# A minibinder at the surface of an SH3b domain-containing protein

The starting design is a 73-residue minibinder, built largely of strands with a helix near its C-terminus. Its target is an SH3b domain-containing protein from Alphaproteobacteria, on which it has no reliably predicted position. All structures and binding outcomes here are computed rather than measured.

Target sequence: MKRPWAHLACAMLIVAAGGSADAQSGKRVPYWASLAKGEARMRVGPSLDYPASWIYQRRDLPLKVVEVYSNWRKVEDPDGTQGWMHVRLLKDEPTAIVRGGIADMRERPSTGAKLLYRLEPGVVGRVSGCSDGWCSVAVGNQRGYVPAQSLWGAIQ

Starting binder: MKIRKFDDDEEIELDFGESAEVELSNGKKVIVNRPDSNYEYPEVDGGFIIVSTEEDTTIIPEKDLNKFLKRLQ

The predicted pose of the binder on its target:
């Protein structure tokens, strides 16, 4: 009368559950990356034999890695454009871009805090952390707190 | 870097770490600063410009400077 768990001895291989894993970063897709170079080609496929679709000229641009193939990463840019980049063009440093409108950068994570800078759309900054709807952001040497909803990138 | 004054054909050469005063067509004066931090990756790194008015200070993508100054009119 027992359960047929003797079928456990049927030697069925345990299939590893999996999204695409990037062994180089130790992450499952999707994950955030940023441009490590001031110029980077996005290609239509995952090898040098594929033509470039875009050339990016913005170091630290946030990109979402959505697929992995060998040393190639399929990335999504802030406009939703997808294509392949060699893994050496990417780094793990968390960054974000101002999108949708002007963002306020404040001294403290509060709407009542002193306004340090207004950030126009397209400004890219390094993110050191986000909490309670605010991100700590550095744009060059200018540091402050920016509402997370004004940003696209490694904020979640 | 060259800054084209609004309504003028004059260009102002602005190097990293330099500031220039720009007079807008409405008579307002703003300070434009090209920060030294852009030197870290100079060839193709996207730069930022700091524009200071009497009221506020704005950081903009370097490529957008002329468009931004026109909006301050």
């Amino acid at each position: 009368m027992k359960r047929p768990w003797a079928h456990l001895a049927c030697a069925m291989l345990i299939v590893a559950a999996g999204g695409s894993a990037d062994a180089q970063s130790g992450k499952r897709v999707p994950y955030w990356a940023s441009l490590a170079k001031g110029e980077a080609r996005m290609r239509v496929g995952p090898s040098l034999d594929y033509p470039a679709s875009w050339i990016y000229q913005r170091r630290d641009l946030p990109l979402k890695v959505v697929e992995v193939y060998s040393n190639w990463r399929k990335v999504e840019d802030p406009d939703g454009t997808q294509g392949w980049m060699h893994v050496r063009l990417l780094k793990d440093e968390p960054t974000a871009i101002v999108r949708g409108g002007i963002a306020d950068m404040r001294e403290r994570p509060s709407t009542g805090a002193k306004l340090l800078y207004r950030l126009e759309p397209g400004v890219v900054g390094r993110v050191s952390g986000c909490s309670d709807g605010w991100c700590s952001v550095a744009v060059g040497n200018q540091r402050g707190y920016v509402p997370a909803q004004s940003l696209w990138g490694a904020i979640q | 870097m060259k800054i084209r004054k609004f309504d003028d054909d004059e260009e102002i050469e602005l190097d990293f770490g330099e500031s220039a005063e720009v007079e807008l067509s409405n008579g307002k004066k703003v300070i434009v600063n090209r920060p030294d931090s852009n030197y870290e990756y100079p060839e193709v790194d996207g730069g930022f410009i700091i524009v200071s008015t009497e009221e506020d200070t704005t950081i903009i993508p370097e490529k957008d400077l002329n468009k931004f100054l026109k909006r301050l009119q």

Each round makes its substitutions in the working design, the best variant so far, and is judged against it.

## The binder's loops, strands and helix

Round 1 makes S37→L in a binder loop, exchanging a small polar side chain for a hydrophobic one. As long as the working design lacks a settled pose, the partners of this and other outgoing residues are unknown. The variant is predicted to bind less tightly and is set aside. It has no dependable pose either, so contacts cannot explain the loss.

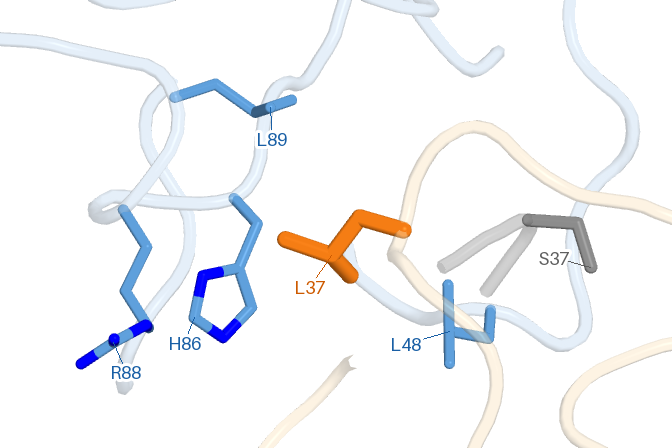
S37→L near target L48, H86, R88 and L89, with the old binder laid onto the new pose, the old side chain gray, the new one orange and target residues blue. Each close-up shows one of several predicted models, with close polar atoms joined by dashes; the description keeps to bonds found in a majority of the models.

Round 2 tries R71→A, trimming a long, positive side chain in the binder's helix to a methyl group. In the prediction, this seems to hurt binding. The placement stays uncertain, but since alanine suits helices, the loss of something arginine supplies is a likelier cause than a damaged helix.

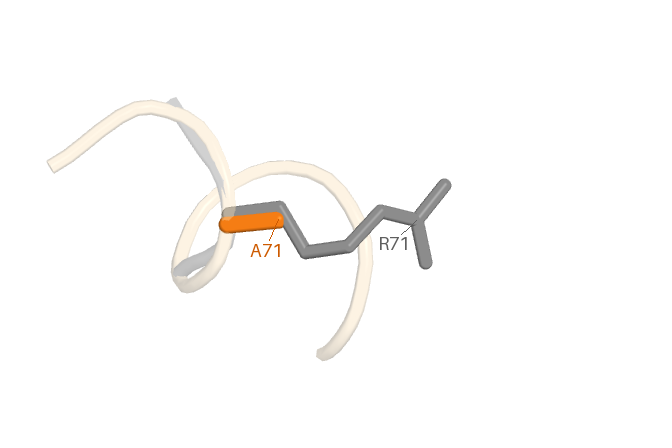
R71→A, with the old binder laid onto the new pose and no target residue close enough to draw.

Round 3 combines G46→W/I59→D, putting a bulky ring in a binder loop and a charge in place of a hydrophobic residue on strand 6. Introduced into the working design, the pair produces a computed loss in binding. No clear pose emerges, and neither substitution can be blamed alone.

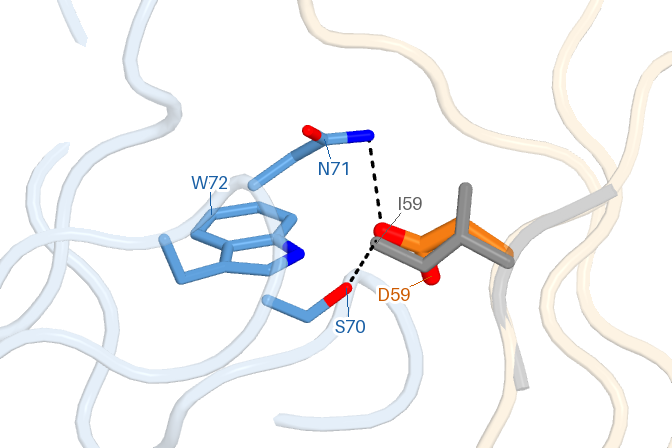
I59→D near target S70, N71 and W72, with the old binder superimposed on the new pose.

Round 4 makes I60→R/F68→S, replacing hydrophobic residues on the binder's strand 6 and helix with polar ones. As modelled, this is a loss for binding. Removing nonpolar surface could cost packing within the binder or against the target, but the complex is too uncertain to say.

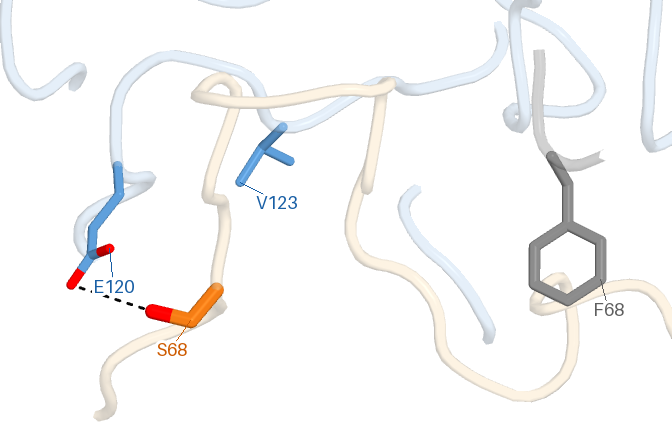
F68→S near target E120 and V123, with the old binder laid onto the new pose.

Round 5 returns to the helix with R71→F, which keeps a large side chain but removes its charge. The variant probably binds less strongly, according to the prediction, and its position is unresolved. With both alanine and phenylalanine falling short, arginine's charge may matter more than its bulk.

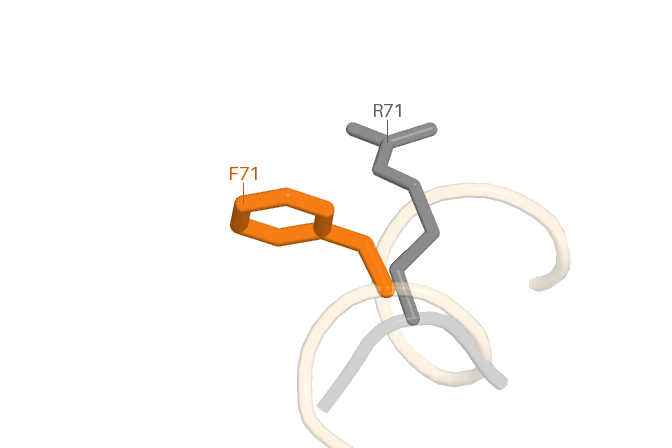
R71→F, with the old binder overlaid on the new pose and no target residue within drawing range.

Round 6 pairs D45→I/R71→K, making an acidic loop position hydrophobic while keeping a positive charge on the helix. This variant is expected to bind less tightly. Without a trustworthy pose or a separate test of lysine, the cause remains open.

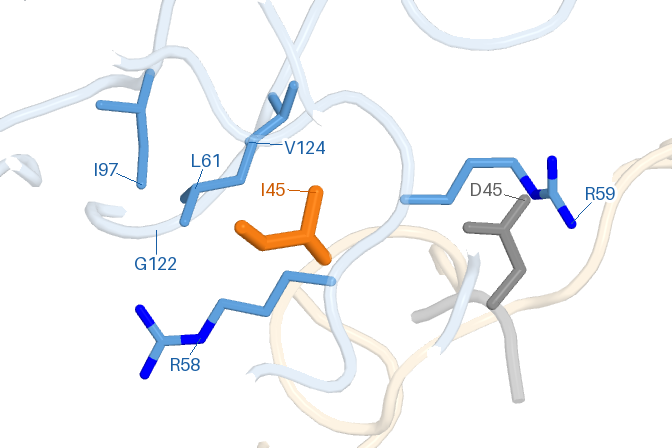
D45→I near target R58, R59, L61, I97, G122 and V124, with the old binder laid onto the new pose.

## Strand 6 and its neighbors

Round 7 makes T58→K on the binder's strand 6, replacing a short, β-branched residue with a long, positive one. The substitution seems to hurt predicted binding. No contacts can be assigned, though either the added charge or the loss of threonine's preference for strands could contribute.

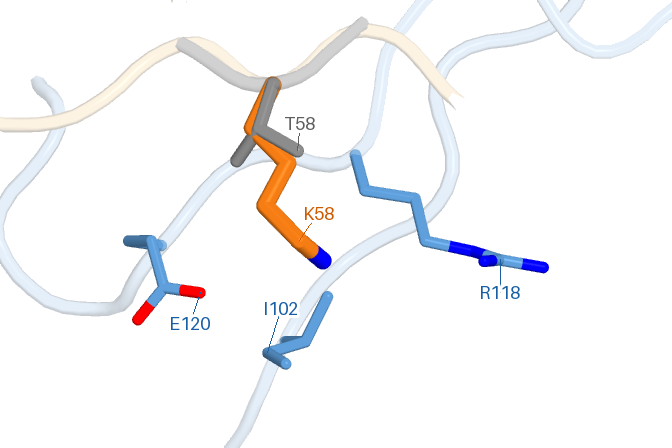
T58→K with target I102, R118 and E120.

Round 8 adds positive charges to a binder loop and strand 6 through Y41→R/I60→K. Together they produce no net change in computed binding, and they are not kept. The binder still has no definite placement, so the tie says little about either position.

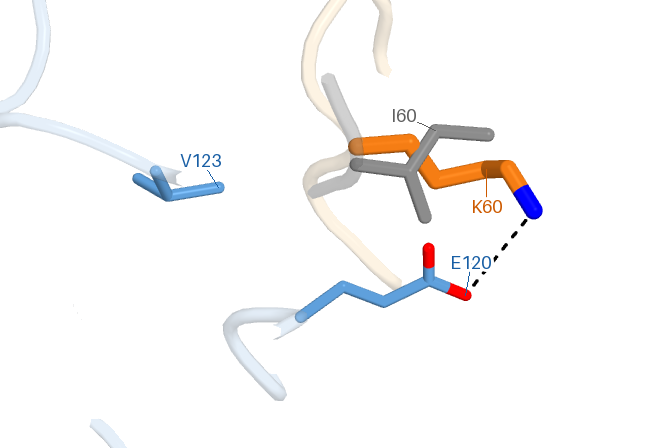
I60→K with target E120 and V123.

Round 9 tries G46→D/F48→Q, placing an acid at a flexible loop position and an amide where strand 5 has an aromatic ring. The prediction reads as a loss for binding. Reduced loop freedom or lost hydrophobic surface might be responsible, but there is no reliable pose to distinguish them.

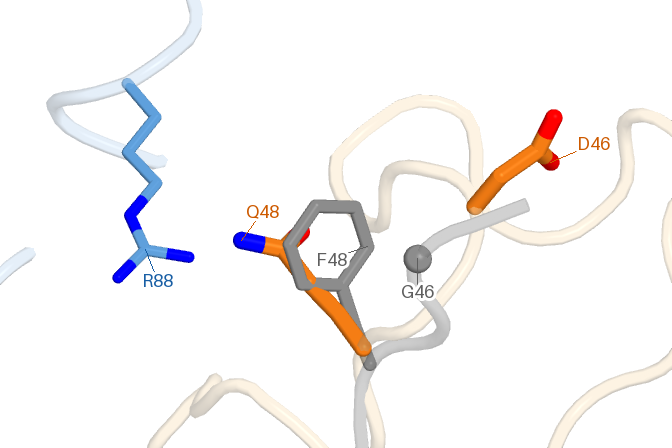
G46→D/F48→Q with target R88, the old binder superimposed on the new pose.

Round 10 makes Y41→V/I60→F, shrinking the binder's loop residue and enlarging the one on strand 6. The variant is predicted to bind about as strongly as the working design and is not kept. Here contacts can be read: F60 lies against target E120, while V41 has no consistent partner. That packing brings no evident net advantage.

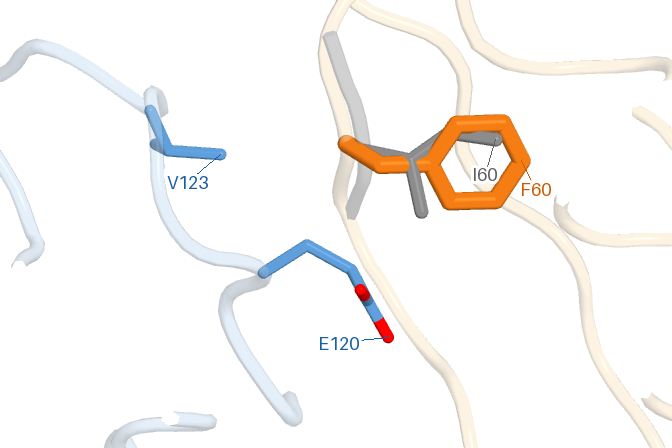
I60→F with target E120 and V123.

Round 11 combines D45→K/I60→R, reversing a charge in the binder's loop and adding a positive one to strand 6. The variant is modelled as binding less tightly. The shift toward positive charge may be unfavorable, but the uncertain pose offers no contacts to support that idea.

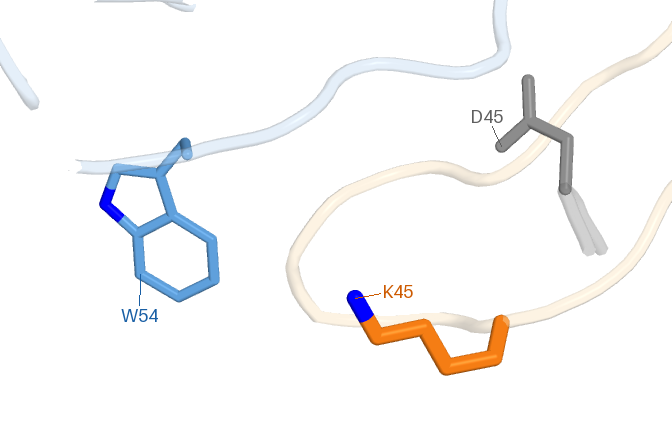
D45→K near target W54, with the old binder laid onto the new pose.

Round 12 makes P61→L on strand 6, still in the starting design, where the proline's partners are unknown. The substitution seems to help predicted binding greatly, and the variant becomes the working design. The binder now has a defined pose, with L61 nestled against target R58, G122 and V123.

Two effects plausibly combine. Proline restricts the backbone and lacks an amide hydrogen, so replacing it may let the strand take a shape better suited to pairing with the target. Leucine also reaches farther, offering nonpolar surface to the valine, the glycine backbone and the hydrocarbon stem of the arginine.

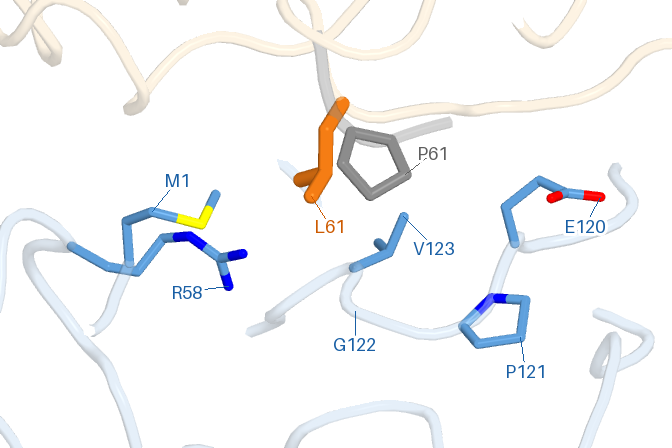
P61→L with target M1, R58, E120, P121, G122 and V123.

## The target's Q57–R59 loop and Y117–L119 strand

Round 13 tries D45→F in the design carrying L61. The binder's aspartate touches target M1 and forms a salt bridge with target R3. Introducing phenylalanine produces no net change in predicted binding, so D45 stays.

F45 rests against target Q57 and R58, and binder I50 gains contact with target Y117. Meanwhile, binder Y41 loses its hydrogen bond to target D60, and binder E43 loses contact with target G38. The new packing appears roughly to repay the interactions given up.

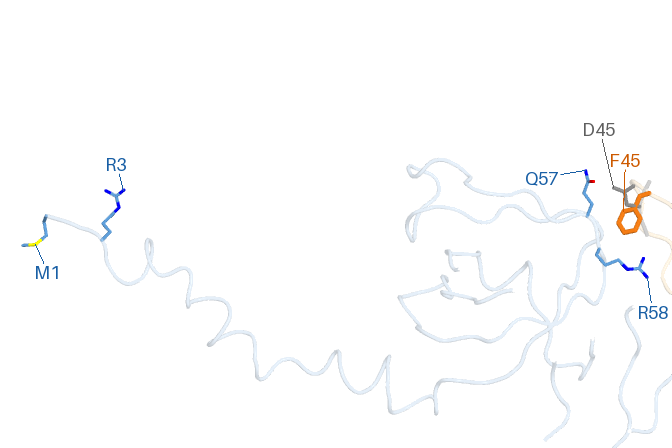
D45→F with target M1, R3, Q57 and R58.

Round 14 makes T58→Q/I59→Y on strand 6. Binder T58 lies against target R118. Binder I59 fits among target Y117, L119, V139 and Q142, and its backbone forms hydrogen bonds with the backbones of target R118 and E120. As computed, the pair is a large loss for binding and is discarded.

The variant can no longer be placed reliably. Tyrosine may be too large for the space isoleucine fills, and removing two β-branched residues may weaken the strand pairing. The effects of the two substitutions cannot be separated.

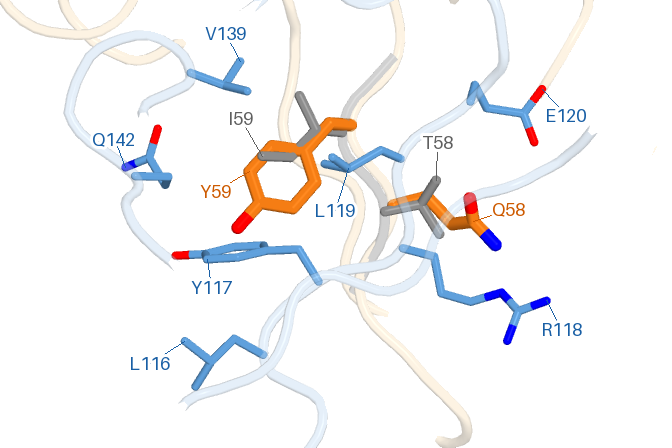
T58→Q/I59→Y laid onto the earlier design's pose, with target L116, Y117, R118, L119, E120, V139 and Q142.

Round 15 combines V44→D/I60→V. Binder V44, in a loop, has no lasting contact with the target, while I60 leans on target E120. The variant is predicted to bind more strongly, and both substitutions are carried forward.

D44 meets target G38 and Q57 and forms a salt bridge with target R59, while V60 keeps the E120 contact. Binder D45 gains a backbone hydrogen bond to target Q57, binder I59 reaches target V123, and binder F48 trades contact with V123 for target G140. Pairing an acid with the target's basic loop is an attractive explanation, although the smaller valine may also help the strand settle, and neither change is tested alone.

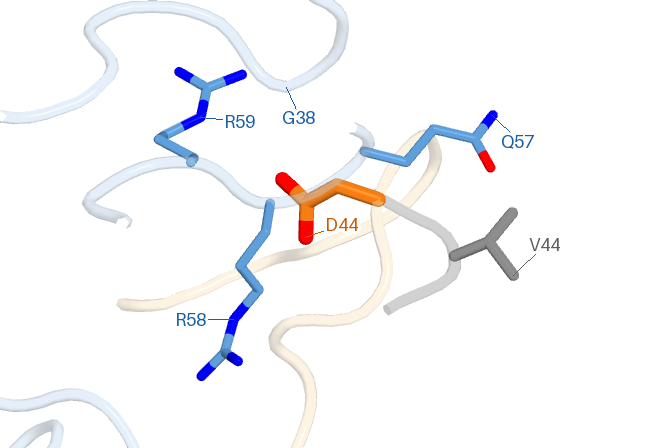
V44→D with target G38, Q57, R58 and R59, the old binder overlaid on the new pose.

Round 16 makes D45→N, removing a charge while keeping nearly the same shape. Binder D45 is joined to target Q57 by a hydrogen bond between their backbones. The variant is expected to bind about as tightly, and the working design is unchanged. N45 keeps that bond and also packs against Q57, while binder D44 loses its own Q57 contact. A bond made through the backbone probably depends little on this side chain's charge.

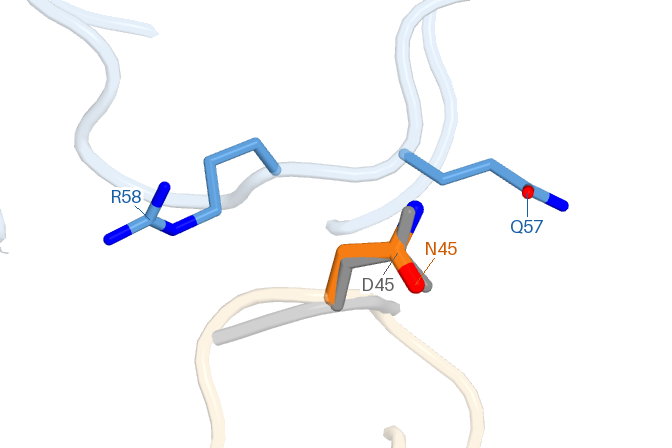
D45→N with target Q57 and R58.

## The interface as a whole

The best design of the series carries V44→D/I60→V/P61→L. It has a confidently modelled interface and is predicted to bind far better than the start.

Final binder: MKIRKFDDDEEIELDFGESAEVELSNGKKVIVNRPDSNYEYPEDDGGFIIVSTEEDTTIVLEKDLNKFLKRLQ

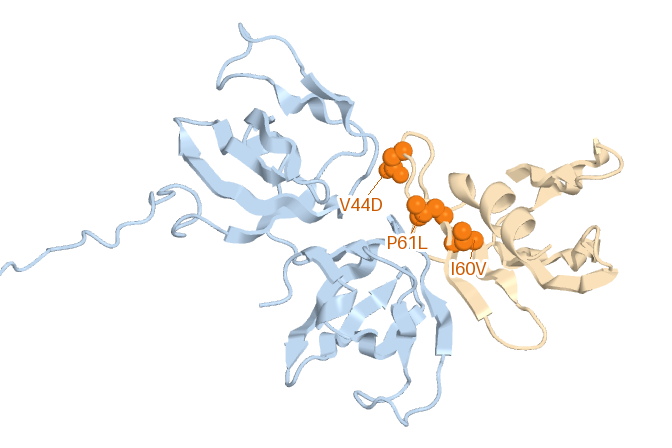
The whole final complex, with the target pale blue, the binder pale orange and the side chains that differ from the start shown as orange spheres.

The predictions favor a binder that pairs strand 6 with the target's backbone, through binder T57 to target R118 and binder I59 to target R118 and E120. Leucine in place of proline at binder position 61 is the best-supported choice. Position 59 suits a branched aliphatic residue that fits among target Y117, L119, V123 and V139. Binder F48 and I50 extend this packing over target V139, G140 and Q142, while V60 and F68 lie against target E120, though none of these four is varied alone.

Around this center, the predictions favor complementary charges: binder D44 with target R59, D56 with target R118, and R71 with target E120. That last bridge may explain why alanine and phenylalanine both fare worse at binder position 71. Likewise, the nearness of target R118 may explain why threonine outranks lysine at binder position 58. Both are inferences from a pose that those variants do not establish. Binder position 45 is more tolerant, accepting phenylalanine or asparagine without a clear change.

The predictions argue against proline at binder position 61, lysine at 58 and removal of the positive charge at 71. With less certainty, because the evidence comes from paired substitutions, they also disfavor an acid or a bulky ring at 59 and polar replacements for F48 and F68.